The target is a bacterial anti-sigma factor antagonist: MEFTDRTEQGVTVVLAKGQRLDAAAAPRLKAHMVDLIQAGGQRFVLNLEQVDFMDSSGLASLMSSMKTLGGRGEMAVCCLGEKVRKLFAITRLDRGVFRIFETEAEAVSTLAAGPRTG

The starting design is a 74-residue minibinder: RRRFRFRRFGGGRNDEIVNYLYNLADDIVDMADDADPEWFRRRFPGLRFDDDDEEDFENFAAGFADILREWLRR

The predicted pose of the binder on its target:
Amino acid sequence: MEFTDRTEQGVTVVLAKGQRLDAAAAPRLKAHMVDLIQAGGQRFVLNLEQVDFMDSSGLASLMSSMKTLGGRGEMAVCCLGEKVRKLFAITRLDRGVFRIFETEAEAVSTLAAGPRTG
Amino acid sequence: RRRFRFRRFGGGRNDEIVNYLYNLADDIVDMADDADPEWFRRRFPGLRFDDDDEEDFENFAAGFADILREWLRR
Repeated sequence: MEFTDRTEQGVTVVLAKGQRLDAAAAPRLKAHMVDLIQAGGQRFVLNLEQVDFMDSSGLASLMSSMKTLGGRGEMAVCCLGEKVRKLFAITRLDRGVFRIFETEAEAVSTLAAGPRTG
Repeated sequence: RRRFRFRRFGGGRNDEIVNYLYNLADDIVDMADDADPEWFRRRFPGLRFDDDDEEDFENFAAGFADILREWLRR
């Protein structure tokens, strides 16, 4: 699985290119996110539209990436297929841990609005 | 090989989900730089699935999510 990124309205959109976010892919996601965070990225949307399987290693990479980002920014996910959506529901991570959006455009526009200055 | 193993309970209809959650905790500890396994262990209650008690499972899952939220805020 490979990861690509682009910036849209000040939001870094990361696309997971592959079907399985598993133990082989998880360290690569973490490394990709760390590089972007170190480069100054603060607002992230992870697009999971191609992903139909995520094991605990994959989810741990998302959690670990959020931890590295800390209070400096925000990470959201979008475009969850049925199996991955059930995973987020079962783990209760859709309850105040991750912001989850149906579409990439919705996620980007929401995170681009950002916190109000002042 | 996993460095830190959390207790697992099973035998009910939610066994795969419970195993997934414990594996997630192990994987977080393995991957995150500042995840202290003892911090997690002190907060994870032993979960008993003696039968089909769905309320015990719901409480476990909610408690797990609360622990992860707390960890992320540290």

The site is largely helical. Binder helix 1 runs across target S56, S57, L59 and A60 and reaches L87, I90 and T91. Binder helix 3 covers target M63, M66 and K67, along with the loop carrying R92, R95 and V97. Every structure and outcome here comes from computed predictions, with no measured affinities behind them.

## Mutant 1: A32L

Problem: How does A32L change affinity for the target?

Solution: It is predicted to lower it sharply. Binder A32 sits in a loop and just grazes target S64. With leucine there, the binder cannot be placed reliably on the target. The larger side chain may not fit, though there are no new contacts to check that against. The starting design remains the current lead.

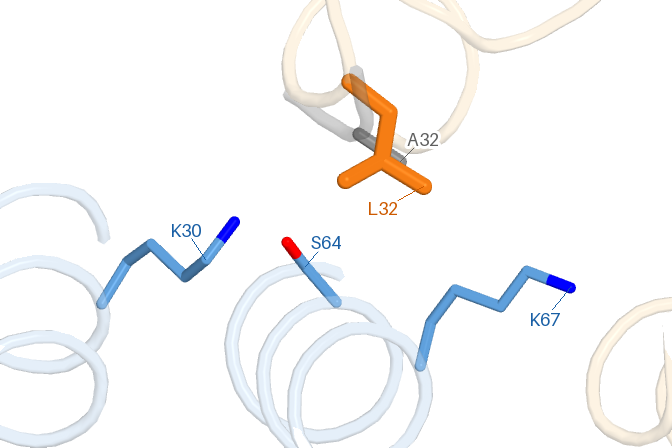
A32L near target K30, S64 and K67, with the old side chain gray, the new one orange and target residues blue. Only one of the repeated predictions is pictured each time, with dashes for its possible hydrogen bonds; the discussion ignores those that don't recur across predictions.

## Mutant 2: Y20L+A65R

Problem: Does Y20L+A65R do anything to binding at all?

Solution: Yes, it strengthens predicted binding. On binder helix 1, Y20 hydrogen-bonds to the backbone of target M54, D55 and S56. Leucine gives up those bonds and lies against S56, L87, I90 and T91. On helix 3, A65 merely rests on target R92, whereas arginine also reaches V97 and hydrogen-bonds to the backbone of R92 and R95. Binder R69 loses its own bond to R95.

Leucine plausibly suits the greasy patch, and arginine the loop's carbonyls, but we cannot divide the credit. Both mutations are carried forward.

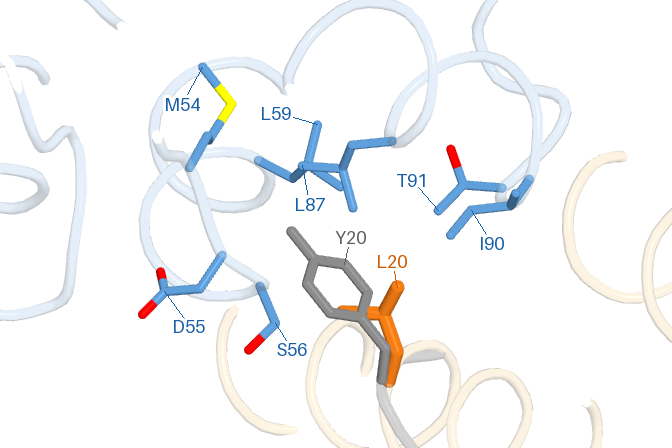
Y20L with target M54, D55, S56, L59, L87, I90 and T91.

## Mutant 3: L72K

Problem: Is binding to the target enhanced by the L72K mutant?

Solution: No, predicted binding is greatly diminished. Binder L72, on helix 3, nestles against target M63, M66 and K67, and with lysine no dependable bound arrangement emerges. A positive charge is probably unwelcome beside two methionines and another lysine. We keep L72.

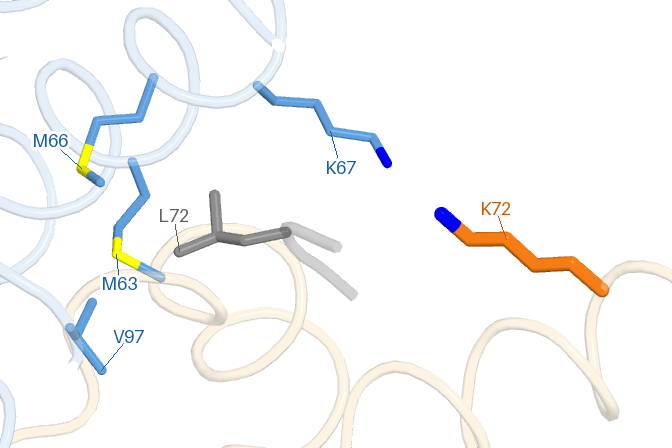
L72K laid onto the earlier design's pose, with target M63, M66, K67 and V97.

## Mutant 4: N23S

Problem: How does N23S change affinity for the target?

Solution: It raises the computed affinity. Asparagine and serine at this helix 1 position both make only glancing contact with target S56, so the contacts do not explain the gain. S23 joins the current lead.

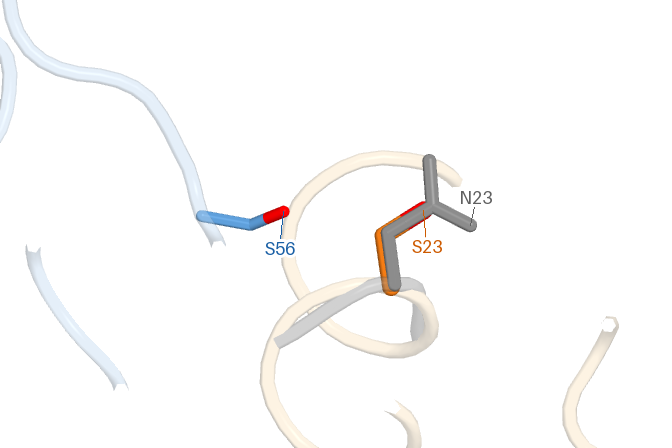
N23S beside target S56.

## Mutant 5: I28V

Problem: Does I28V make any difference to binding?

Solution: Not really, it is predicted to be neutral. Valine is one carbon smaller, yet from helix 1 it still meets target A60 and M63. Binder L24 picks up M63, perhaps compensating, and R65 gains a bond to the target R92 backbone, while binder M31 loses target P27. The current lead keeps I28.

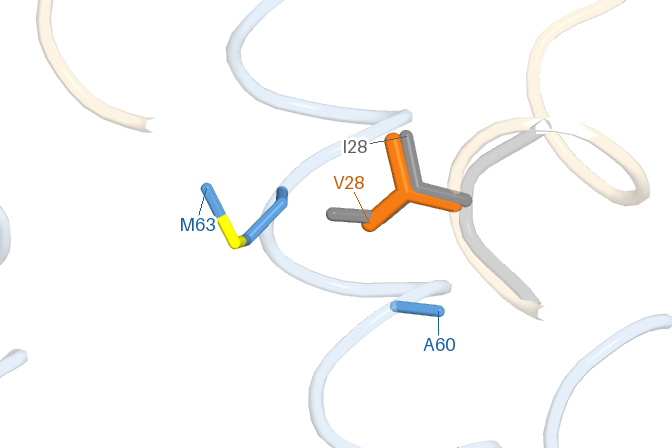
I28V with target A60 and M63.

## Mutant 6: A61Q

Problem: Is binding enhanced by A61Q?

Solution: Yes, modelled binding is enhanced. Binder A61, on helix 3, leans on target R92. Glutamine keeps that contact and adds hydrogen bonds to R92 and the backbone of target I90, which a methyl group cannot make. These bonds may outweigh the loss of binder E58's salt bridge to R92. Meanwhile, binder I17 replaces L20 against I90, and binder R65 gains a bond to the R92 backbone. Q61 is carried forward.

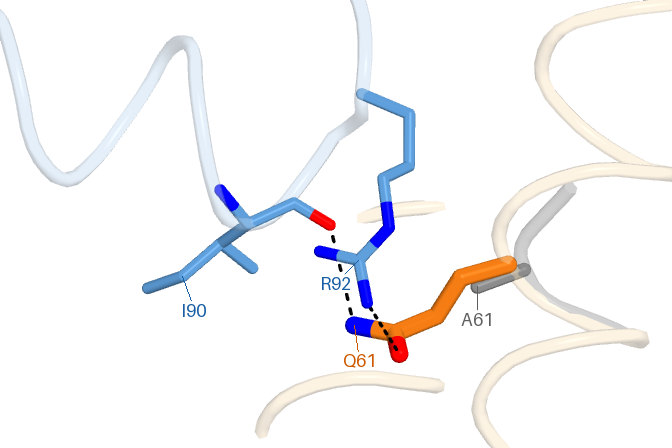
A61Q with target I90 and R92.

## Mutant 7: A62D

Problem: What does A62D do to affinity?

Solution: It is expected to leave it about the same. Binder A62, on helix 3, hardly reaches target R92, while aspartate forms a salt bridge with it. Charged groups must shed water to pair up, and that cost may cancel the attraction. We keep A62.

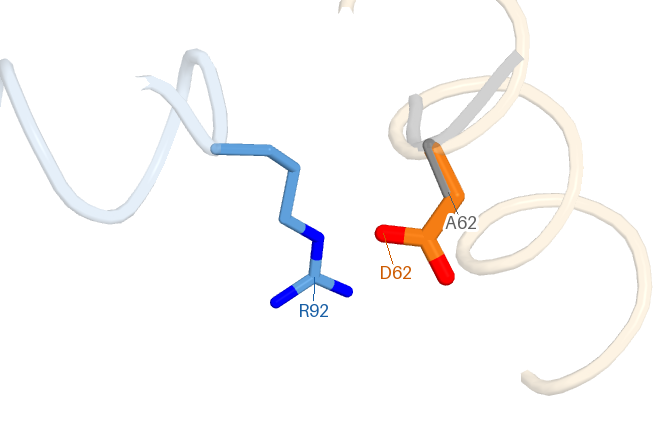
A62D beside target R92.

## Mutant 8: M31L+R65E

Problem: Does M31L+R65E affect binding at all?

Solution: Yes, it weakens predicted binding. Binder M31, on helix 1, spans target A26, P27, K30, S61 and S64. Leucine touches P27, A60 and S61, and its backbone bonds to K30. At binder position 65, glutamate forms a salt bridge with target R92 but loses V97 and arginine's bonds to the R92 and R95 backbone. Binder R69 takes over the R95 bond, while Q61 loses its bond to R92.

Either mutation could be responsible on this evidence, and neither is kept.

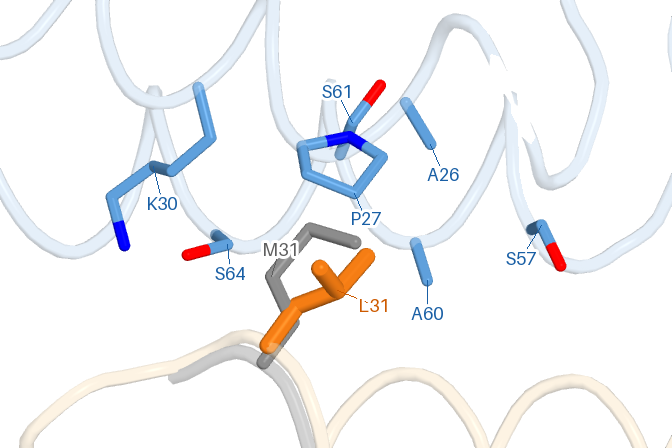
M31L with target A26, P27, K30, S57, A60, S61 and S64.

## Mutant 9: D27E

Problem: Is binding to the target enhanced by D27E?

Solution: No, it is essentially unaltered in the prediction. Binder D27, on helix 1, hydrogen-bonds to target S56 and S57 and to the S57 backbone. The longer glutamate touches both serines but retains only the bond to the S57 side chain. Either acid seems to serve, and D27 stays.

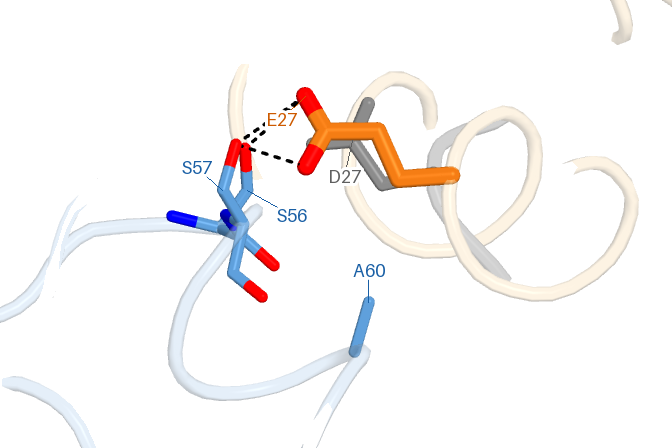
D27E with target S56, S57 and A60.

## Mutant 10: M31L

Problem: How does M31L alone change affinity?

Solution: Computed affinity hardly moves. Leucine gives up target A26 and K30, keeps P27, S61 and S64, and adds A60, so either hydrophobic side chain appears adequate. This points to R65E as the likely cause of the decline in mutant 8. The current lead retains M31.

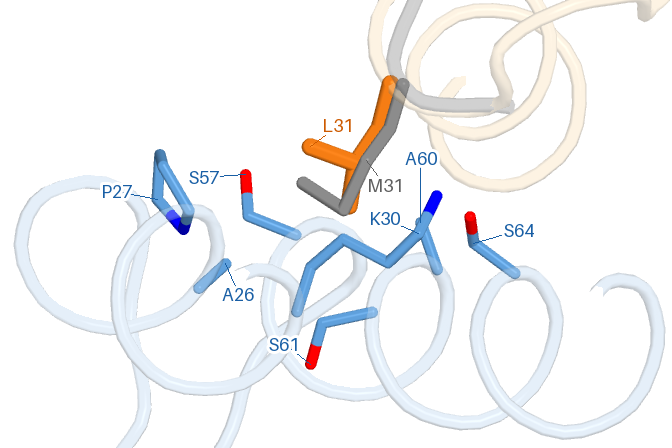
M31L amid target A26, P27, K30, S57, A60, S61 and S64.

## Mutant 11: I67V

Problem: Does I67V do anything to binding?

Solution: Not really, it is modelled as neutral. Neither side chain at this helix 3 position makes lasting contact with the target, so trimming a carbon presumably costs the interface nothing. I67 stays.

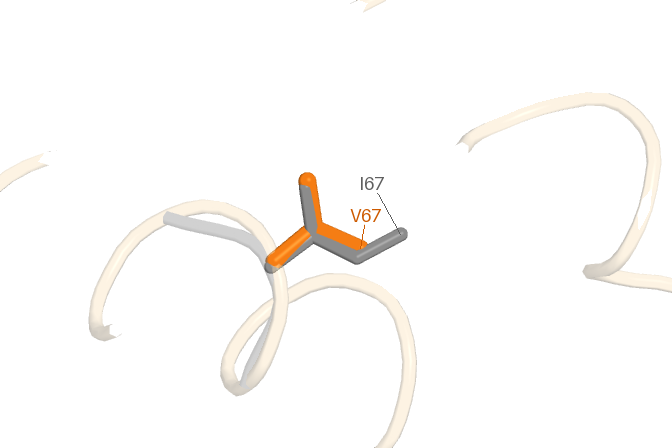
I67V, with no target residue close enough to be drawn.

## Mutant 12: R65D

Problem: Does the R65D mutant bind the target more tightly?

Solution: No, predicted binding is much diminished. Aspartate still touches target R92 but loses V97 and both bonds to the loop's backbone. Again binder R69 picks up target R95, and Q61 loses its bond to R92. Unlike arginine, a carboxylate cannot donate hydrogen bonds to backbone carbonyls, which may be why both acidic mutants fare poorly. Aspartate also lacks glutamate's salt bridge, perhaps explaining its steeper fall. We keep R65.

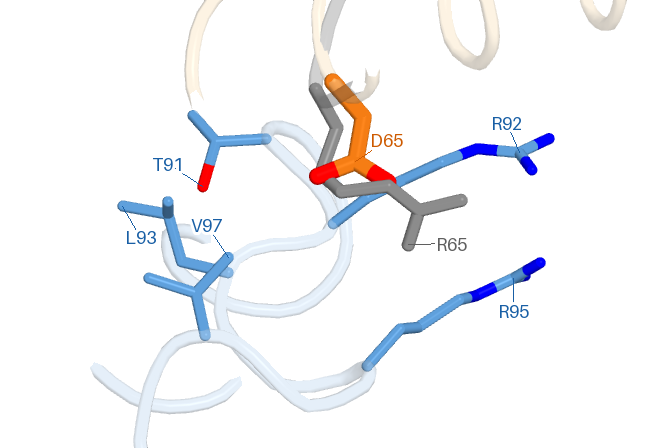
R65D with target T91, R92, L93, R95 and V97.

## Mutant 13: R74W

Problem: How does R74W change affinity for the target?

Solution: It is predicted to leave it roughly unchanged. R74, the binder's last residue, bonds to target K67 through its backbone. Tryptophan only brushes K67, its large ring apparently finding nowhere to settle. R74 remains.

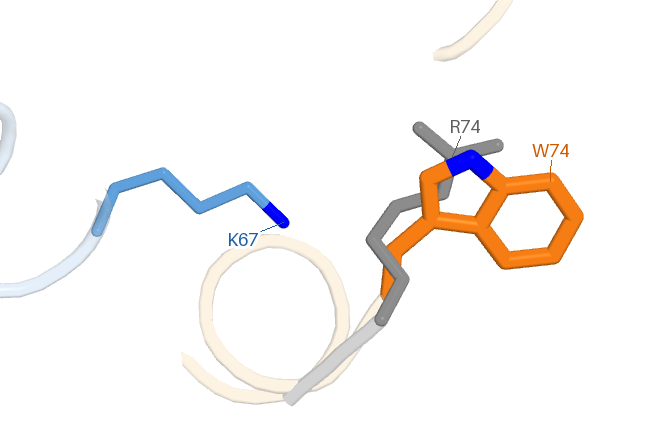
R74W beside target K67.

## Mutant 14: L20M

Problem: Does L20M have any effect on binding?

Solution: Not really, the computed effect is neutral. In the current lead, L20 on helix 1 rests against target L87. Methionine also reaches target I90, but binder I17 loses that same contact, so the exchange may simply be even. We keep L20.

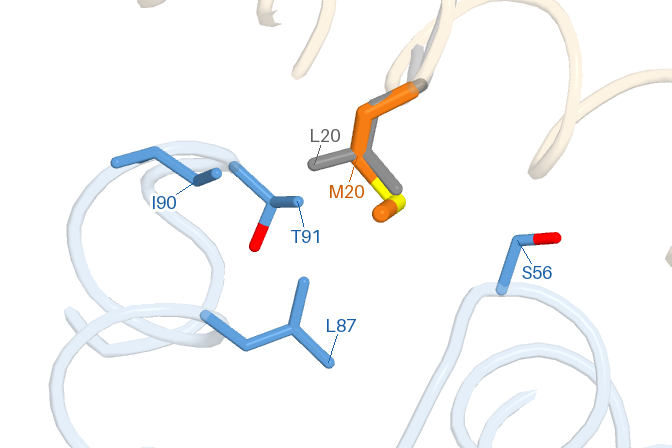
L20M with target S56, L87, I90 and T91.

## Mutant 15: L24V+M31L

Problem: Is binding enhanced by L24V+M31L?

Solution: No, modelled binding is essentially unaltered. On helix 1, valine keeps L24's contacts with target S56 and L59 but loses A60. Binder L31 covers target P27, A60 and S61 and bonds to K30 through its backbone, while L20 gains target S56. These neighbours may make up for the smaller valine. Neither mutation is carried forward.

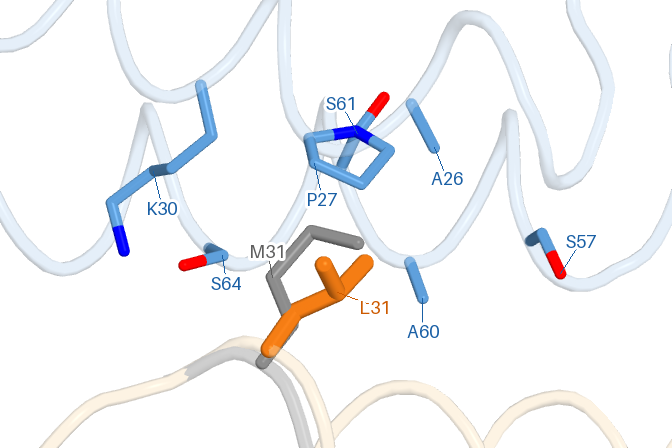
M31L shown with target A26, P27, K30, S57, A60, S61 and S64.

## Mutant 16: R74E

Problem: What happens to affinity with R74E?

Solution: Predicted affinity stays about level. The backbone bond to target K67 gives way to a passing contact. Since arginine, tryptophan and glutamate fare alike, the binder's terminal side chain seems to matter little. The current lead is unchanged.

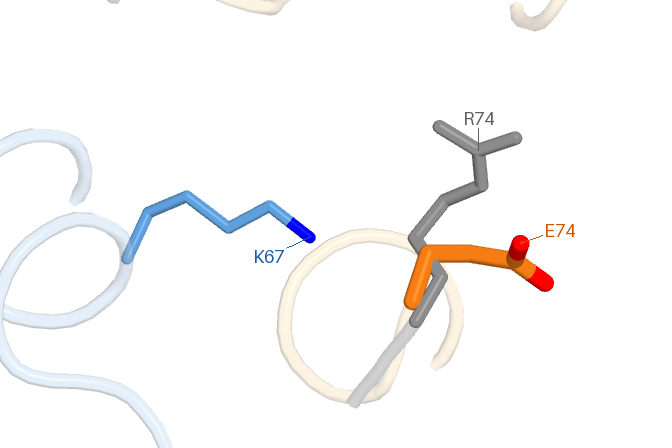
R74E beside target K67.

## What the target wants

The best design carries Y20L+N23S+A61Q+A65R. Its interface is modelled with confidence, and it is predicted to bind far better than the start.

Its sequence is: RRRFRFRRFGGGRNDEIVNLLYSLADDIVDMADDADPEWFRRRFPGLRFDDDDEEDFENFQAGFRDILREWLRR

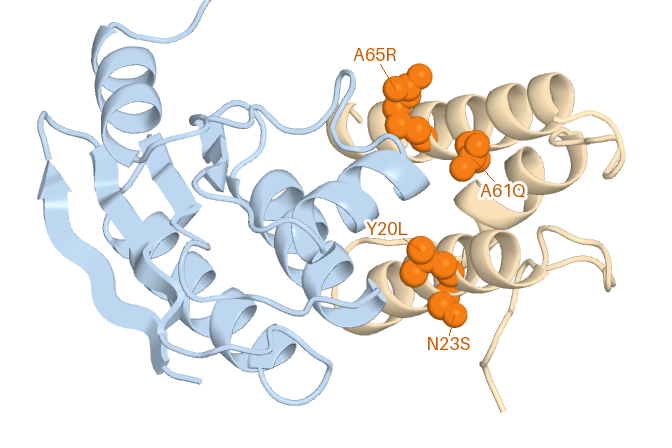
The final complex, with the target pale blue, the binder pale orange and side chains that differ from the start as orange spheres.

The predictions favor a hydrophobic face on binder helix 1. Positions 17, 20 and 21 cover target L87, I90 and T91, while 24, 28 and 31 cover the helix around A60 and reach toward P27. Conservative swaps at 20, 24, 28 and 31 are tolerated, as is either acid at 27 facing target S56 and S57. Serine is favored over asparagine at 23, for no evident reason.

On helix 3, they favor long hydrogen-bond donors, Q61 and R65, that reach the target backbone at I90, R92 and R95. Further along, binder L68, W71 and L72 supply a hydrophobic surface around target M63.

They argue against leucine at binder position 32, lysine at 72 and an acid at 65. Target R92 may look like an invitation to add negative charge, but new salt bridges to it bring no predicted gain, and bonding to the surrounding backbone appears the more promising approach.